The target was an alkaline-shock protein from Chloroflexota, possibly a single domain of it.

Target sequence: MSERLGTVRISSQVLATIARLATLAVPGVLRMYRDLSSGMDRLWKGRGAGDGIRVEVIDDAVLVDIAVIVAHEVNIYEVGCEIQARVSRAIKDMVGMPVLAVNVHVENVESAPTNE

Starting antibody Fv, with VH and VL each numbered sequentially: VH: QITLKESGPTLVKPTQTLTLTCTVSGFSLTDAMIHWIRQPPGKALEWLGVISTSGGKSYNAAFMSRLTITKDNSKNQVVLTMNNMDPVDTATYYCAREDLLLMSLEYWGQGTLVTVSS VL: DIQMTQSPSSLSASVGDRVTITCKASQDIFLFLAWYQQKPGKAPKLLIYDGSKRATGVPDRFSGSGYGTDFTFTISSLQPEDIATYFCQQTLRPPWTFGQGTKLEIK

Structure prediction before any mutation:
């Protein structure tokens, strides 16, 4: 490092915002899962979570847990892989931090809105 | 090595349905997303929609009521169907591959001009 | 929808000139912007992704910068083969909208 002046600290809220936007960009993701159980929602919020996202920073690496509702006709495994790839890329590109894991929880499936 | 090619009619009449096929080579449709983009003569690129590896779809809301994208992984084909064509839909239609590492459209087909006229 | 506005709509420059094109997003798109070159009668070609990274095989004279809503594309020394229309595209979320384009001509 030729210009190391210190460290840039990125808030978990910014990381969660990036992860949520990247997740919602994946075709077949209908929305984030919002757990109506206050117990689960509070647990997620206590770790920089909210609205179906939990982010944790461990030794300058990022761990993300994501809960979603997807269209019933998609391959669930493939949509999970697409979320993982897009979120990992978004975090690495914006912040330059390694991503330890992107854990995707498909909580429900629903009919997608038709174009008719 | 990676190629995409659009095929289908070059002339359609108003109210008819347009069907275009994007045939891909050098990769599997289980590994990449395919976008459809059009460009009216002398005008800007318009994003129409995408089909992902999972079969998930997103459409531009302006075209959503008359646009369908489907694919057949075993045939390496992605199909665009657009109902109720109008002369303003005259454009060159492209299919393009989204590279997940770039999150951008690195590979494009050559495009096919579709003219809508009586 | 995120609207992308390019400036200028057209421009003329001489070989060797530094050329700058700007793109403004209606919402924060962070670094998620791509630049494409389109020569007459051809499909667009990706030049820049993630706001600033050159795609494979793209000459060093092409560069991009910006973050948030304001992005800049630069050709450091214009060459005759750079006559084209240049488009930006936001790559954050659908619909993945394009700018209206900037037509570049040689004086």
């Amino acid at each position: 490092m030729s210009e190391r002046l210190g460290t840039v600290r990125i808030s978990s809220q910014v990381l969660a915002t990036i992860a949520r936007l990247a997740t919602l960009a994946v075709p077949g993701v209908l929305r984030m899962y919002r757990d109506l159980s206050s117990g689960m929602d509070r647990l997620w919020k206590g770790r920089g979570a909210g609205d179906g996202i939990r982010v944790e920073v461990i030794d300058d690496a990022v761990l993300v847990d994501i809960a979603v509702i997807v269209a019933h006709e998609v391959n669930i495994y493939e949509v999970g892989c697409e979320i993982q790839a897009r979120v990992s890329r978004a975090i690495k590109d914006m912040v330059g931090m390694p991503v330890l894991a992107v854990n995707v929880h498909v909580e429900n499936v629903e009919s997608a809105p038709t174009n008719e | 090595q990676i190629t995409l090619k659009e095929s289908g009619p070059t002339l359609v009449k108003p109210t008819q349905t347009l069907t275009l096929t994007c045939t891909v080579s050098g990769f599997s449709l289980t590994d990449a997303m395919i976008h459809w983009i059009r460009q009216p003569p002398g005008k800007a690129l318009e994003w129409l929609g995408v089909i992902s590896t999972s079969g998930g779809k997103s459409y531009n809301a302006a075209f959503m009521s008359r646009l369908t994208i489907t694919k057949d992984n075993s045939k390496n084909q992605v199909v665009l169907t657009m109902n109720n064509m109008d002369p303003v839909d005259t454009a060159t239609y492209y299919c393009a591959r989204e590279d997940l590492l770039l999150m951008s459209l690195e590979y494009w087909g050559q495009g096919t001009l579709v003219t809508v006229s009586s | 929808d995120i609207q992308m506005t390019q400036s200028p709509s057209s421009l003329s420059a001489s070989v060797g000139d530094r050329v700058t094109i700007t793109c403004k997003a209606s919402q924060d798109i962070f670094l998620f912007l791509a630049w494409y070159q389109q020569k007459p009668g051809k499909a667009p070609k990706l030049l820049i992704y993630d706001g600033s990274k050159r795609a494979t095989g793209v000459p060093d004279r092409f560069s991009g910068s910006g973050y948030g809503t304001d992005f800049t594309f630069t050709i450091s020394s214009l060459q005759p083969e750079d006559i084209a229309t240049y488009f930006c595209q936001q790559t954050l979320r659908p619909p993945w909208t394009f700018g209206q384009g900037t037509k570049l001509e040689i004086k």

All structures and binding effects described here were computed, not measured.

## Mutant 1: VH Ser58Gly

VH Ser58Gly, when placed in the starting design, was predicted to be inconsequential for binding. Ser58, in CDR-H2, only grazed target Pro27, and glycine did the same. The serine side chain probably contributed little in this setting, so removing it cost little. The starting design was kept.

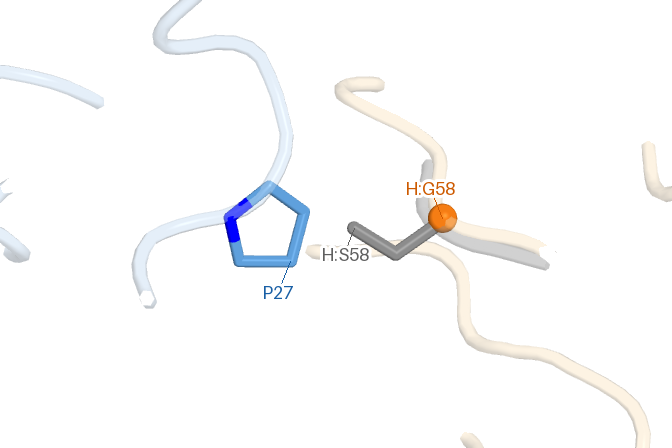
VH Ser58Gly beside target Pro27, with the old side chain in gray, the new residue in orange and the target in blue. These views use one predicted model apiece and draw its polar contacts as dashes; some don't hold up in repeat predictions, and the text doesn't count them.

## Mutant 2: VH Met33Trp

With VH Met33Trp, the Fv ranked above the starting design in predicted binding. In CDR-H1, methionine had rested against target Pro27. Tryptophan kept that contact, extended the packing to target Val26, Glu82 and Arg86, and formed a hydrogen bond to Glu82.

An indole ring offers both a broad, flat surface and an NH donor. That combination probably suited a site where a nonpolar target loop met the charged side chains of a helix. This mutant became the best design so far.

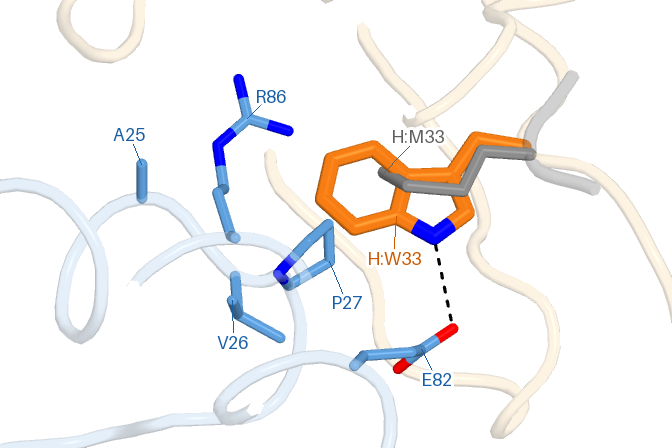
VH Met33Trp with target Ala25, Val26, Pro27, Glu82 and Arg86.

## Mutant 3: VL Phe30Leu

The mutant carrying VL Phe30Leu matched the best design so far in modelled binding. Phe30, in CDR-L1, lay against target Leu21 and Met94, whereas the smaller leucine reached only Met94. A hydrophobic side chain on Met94 was apparently enough at this position. The mutation was not carried forward.

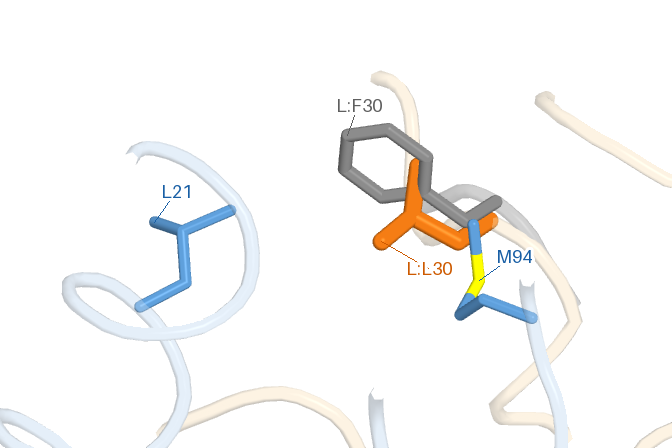
VL Phe30Leu with target Leu21 and Met94.

## Mutant 4: VL Lys53Arg

VL Lys53Arg seemed to make no difference to the predicted binding of the best design so far. Lys53, in CDR-L2, formed a salt bridge with target Asp93. Arginine kept the positive charge but made only marginal contact with that aspartate.

Salt bridges on a protein surface often yield little net gain, because both charges must shed some water to pair. That may be why losing this one was tolerated. Lysine was retained.

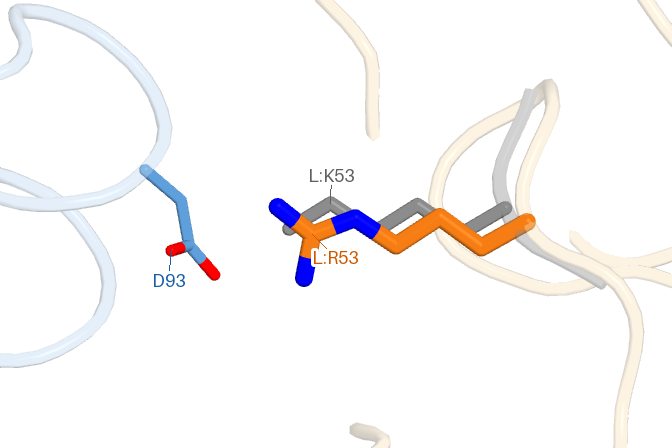
VL Lys53Arg with target Asp93.

## Mutant 5: VH Trp33Tyr

With VH Trp33Tyr, the Fv fell below the best design so far in computed binding. Tyrosine still packed against target Pro27 and Glu82 and hydrogen-bonded to Glu82, but it gave up target Val26 and Arg86. Elsewhere, VH Thr53 lost its backbone hydrogen bond to target Glu82, VL Leu92 left target Leu21, and VL Leu31 shifted from target Met94 to Asp93.

An aromatic ring with a donor was therefore not a full substitute. The wider surface of the indole probably mattered, although the losses elsewhere may also have contributed. Trp33 stayed.

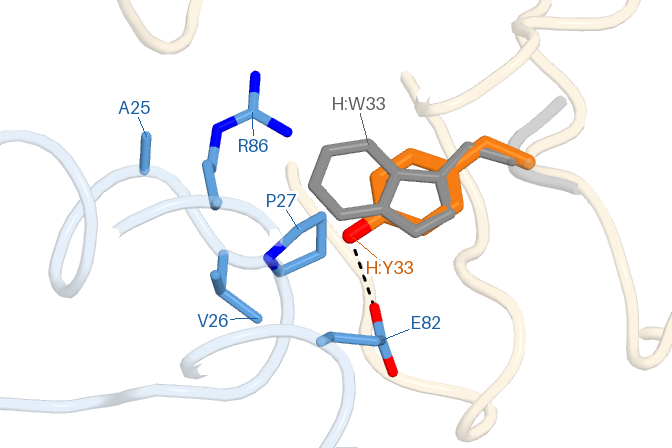
VH Trp33Tyr with target Ala25, Val26, Pro27, Glu82 and Arg86.

## Mutant 6: VL Leu92Phe

The Fv carrying VL Leu92Phe was predicted to underperform the best design so far. Both side chains at this CDR-L3 position packed against target Leu21, so the local contact did not explain the result. However, VH Leu102 lost its backbone hydrogen bond to target Arg89, and VL Leu31 lost contact with target Met94. The bulkier ring may have altered how the Fv sat on the target. Leucine was kept.

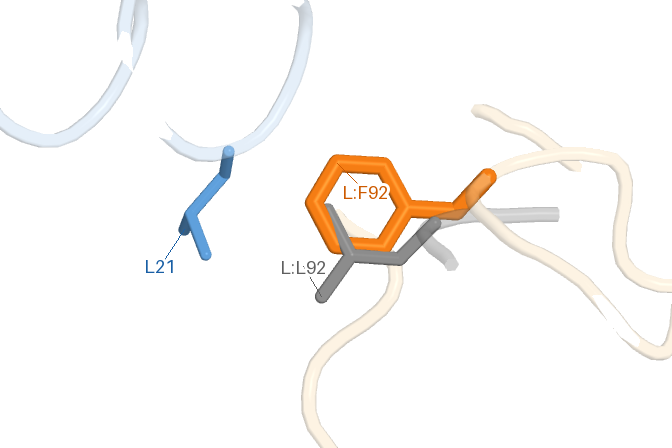
VL Leu92Phe with target Leu21.

## Mutant 7: VL Tyr49Glu

Placed in the best design so far, VL Tyr49Glu appeared neutral for modelled binding. This framework tyrosine only brushed target Arg89. Glutamate could in principle pair with an arginine, but it too stayed at the fringe and formed no salt bridge.

Nearby, VL Phe30 gained packing with target Ile18 and VL Tyr67 with target Met94, while VL Leu31 moved from target Met94 to Asp93. These shifts brought no evident net benefit, and the mutation was dropped.

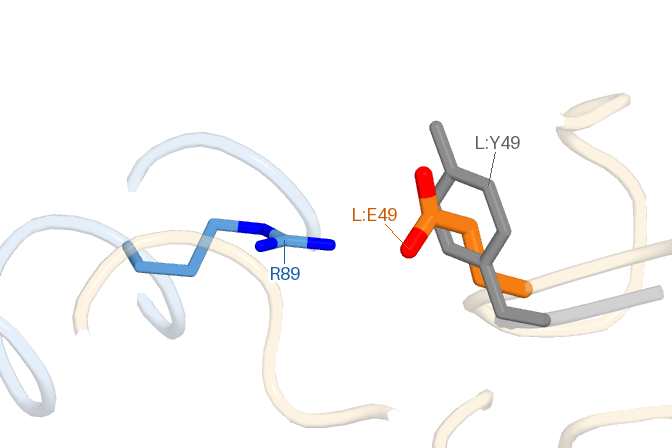
VL Tyr49Glu with target Arg89.

## Mutant 8: VL Pro94Leu

With VL Pro94Leu, the Fv was expected to bind less well than the best design so far. Leucine, like proline, packed against target Ala25 from CDR-L3, and VH Met64 even gained a contact with target Pro113. The contacts thus did not account for the decline. Proline restricts its backbone, so one possibility is that it helped hold the loop in a useful shape. Pro94 remained.

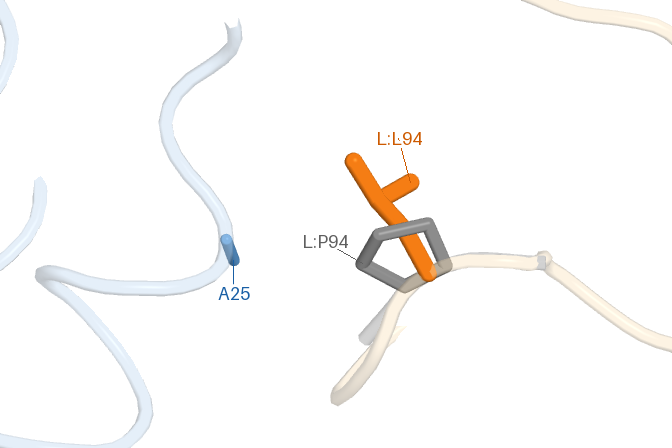
VL Pro94Leu with target Ala25.

## Mutant 9: VH Ser52Gln

The mutant carrying VH Ser52Gln fell far short of the best design so far in predicted binding. Ser52, in CDR-H2, had been tucked against target Pro27. The mutant could not be placed reliably on the target, so its contacts were unknown. A plausible inference is that the much longer glutamine did not fit where CDR-H2 closely approached the target loop. Serine was retained.

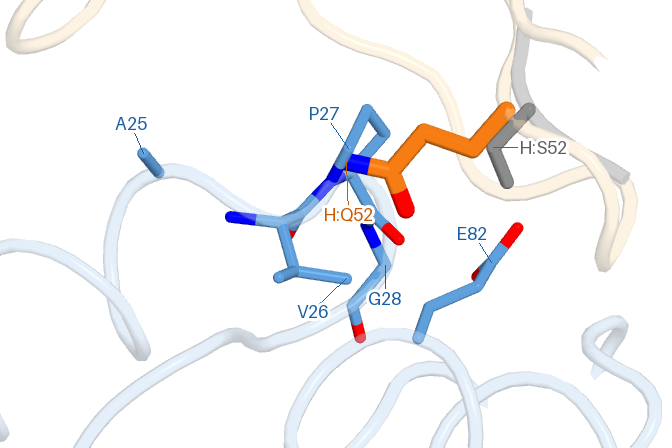
VH Ser52Gln laid onto the earlier design's pose, with target Ala25, Val26, Pro27, Gly28 and Glu82.

## Mutant 10: VL Tyr49Asp

VL Tyr49Asp, when introduced into the best design so far, left computed binding about the same. Tyrosine had made glancing contact with target Arg89, and the short aspartate made no lasting contact with the target at all. Together with the glutamate mutant, this suggested that the framework position was too peripheral for an acidic side chain to exploit the arginine. Tyr49 stayed.

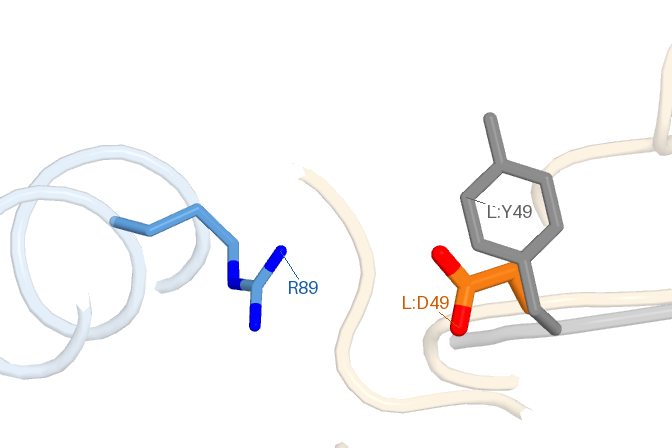
VL Tyr49Asp with target Arg89.

## Mutant 11: VH Thr53Ile

With VH Thr53Ile, the Fv ranked above the best design so far as a predicted binder. Thr53, in CDR-H2, had hydrogen-bonded to target Glu82 through both its backbone and its side chain. Isoleucine lost the side-chain bond, kept the backbone bond, and packed against target Glu78 and Glu82.

Glutamate has nonpolar methylene groups beneath its charged tip. Covering them was probably worth more than the threonine hydroxyl, especially with other VH donors available to Glu82. This mutant, which also carried VH Met33Trp, became the best design so far.

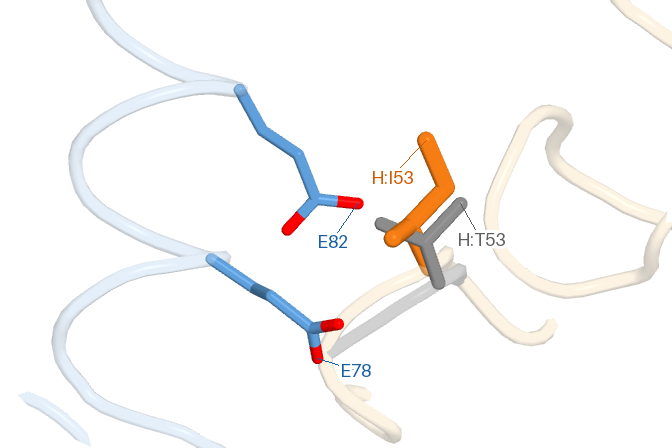
VH Thr53Ile with target Glu78 and Glu82.

## Mutant 12: VL Leu92Val

The Fv carrying VL Leu92Val was on a par with the best design so far in modelled binding. Leucine had packed against target Leu21, whereas the shorter valine only skimmed target Leu21 and Ala25. Considered alongside the phenylalanine mutant, this suggested that the CDR-L3 position tolerated a loss of bulk better than a gain. Leucine was again kept.

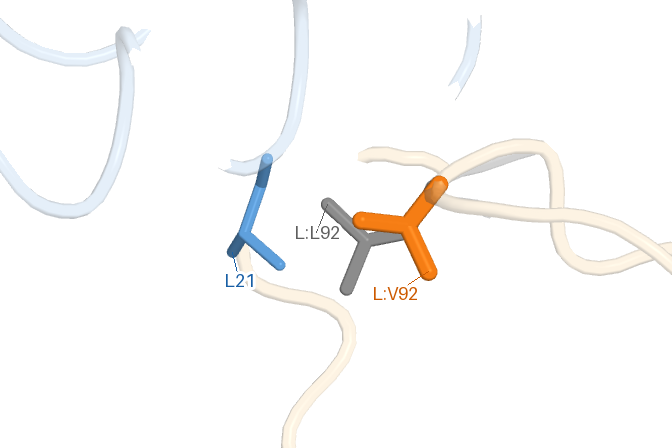
VL Leu92Val with target Leu21.

## Mutant 13: VH Glu98Trp

VH Glu98Trp, placed in the best design so far, was predicted to be unfavorable to binding. Glu98, in CDR-H3, formed a salt bridge with target Arg86, while tryptophan found no stable partner on the target. VH Trp33 also lost its packing against Arg86, VH Ser54 its backbone hydrogen bond to target Glu82, and VL Phe32 its contact with target Ala90.

A new backbone hydrogen bond from VL Leu92 to Arg86 evidently did not compensate. Glu98 may have both balanced the arginine's charge and positioned it against Trp33, although this mutant could not separate lost charge from added bulk. Glutamate was retained.

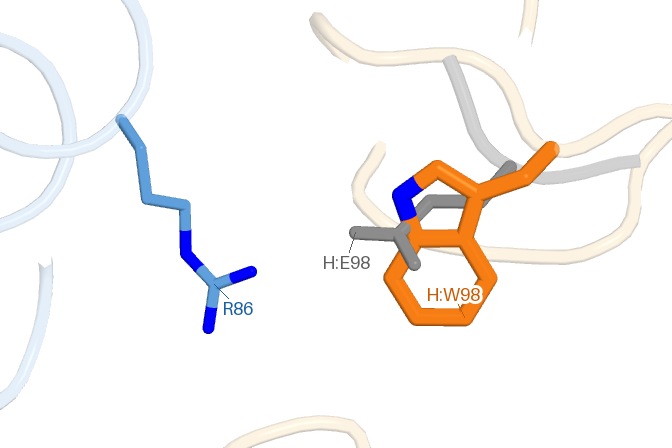
VH Glu98Trp with target Arg86.

## Mutant 14: VH Leu100Ala

With VH Leu100Ala, the Fv ranked alongside the best design so far in predicted binding. Leu100, in CDR-H3, lay against target Glu82 and Ala85. Alanine gave up that packing and only lightly touched target Arg89. The leucine side chain therefore seemed dispensable despite its place in the interface. The mutation was not carried forward.

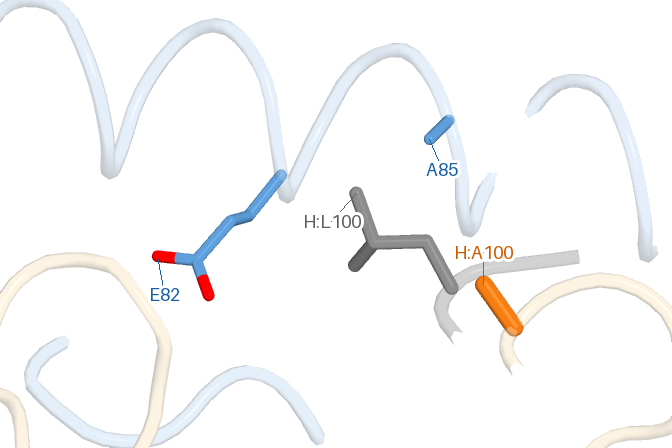
VH Leu100Ala with target Glu82 and Ala85.

## The final design and the target's preferences

The best design overall was VH Met33Trp + Thr53Ile, which was predicted to bind far better than the starting design and had a confidently modelled interface.

Final sequence: VH: QITLKESGPTLVKPTQTLTLTCTVSGFSLTDAWIHWIRQPPGKALEWLGVISISGGKSYNAAFMSRLTITKDNSKNQVVLTMNNMDPVDTATYYCAREDLLLMSLEYWGQGTLVTVSS VL: DIQMTQSPSSLSASVGDRVTITCKASQDIFLFLAWYQQKPGKAPKLLIYDGSKRATGVPDRFSGSGYGTDFTFTISSLQPEDIATYFCQQTLRPPWTFGQGTKLEIK

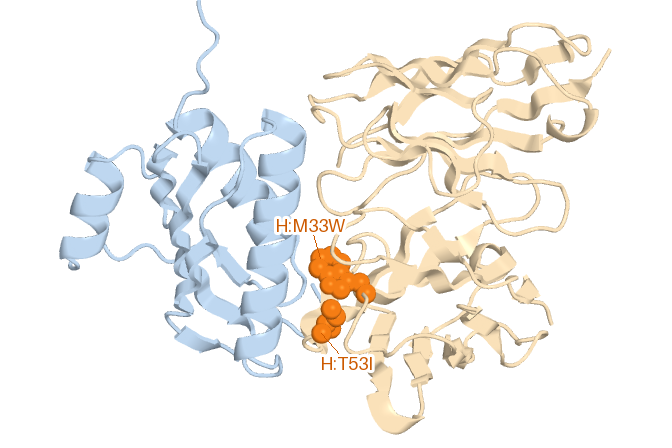
The whole final complex, with the target in pale blue, the Fv in pale orange and the side chains of VH Trp33 and Ile53 as orange spheres.

The predictions favored a binder whose VH closely fitted target Pro27 and the helix bearing Glu78, Glu82 and Arg86. They preferred a broad aromatic donor, tryptophan, at VH 33, a small serine at VH 52, a branched hydrophobic isoleucine at VH 53, and glutamate at VH 98 to pair with Arg86. Around this core, VH Ser54 hydrogen-bonded to target Asn75 and Glu82, the CDR-H3 backbone held target Arg89, and hydrophobic CDR-L1 residues covered target Leu21, Ala90 and Met94.

Smaller side chains were tolerated at VH 58, VH 100, VL 30 and VL 92, while acidic residues at VL 49 and arginine at VL 53 offered no predicted gain. The predictions argued against shrinking VH Trp33 to tyrosine, enlarging VL Leu92 to phenylalanine, exchanging VL Pro94 for leucine, trading the charge of VH Glu98 for bulk and, most strongly, lengthening VH Ser52 to glutamine.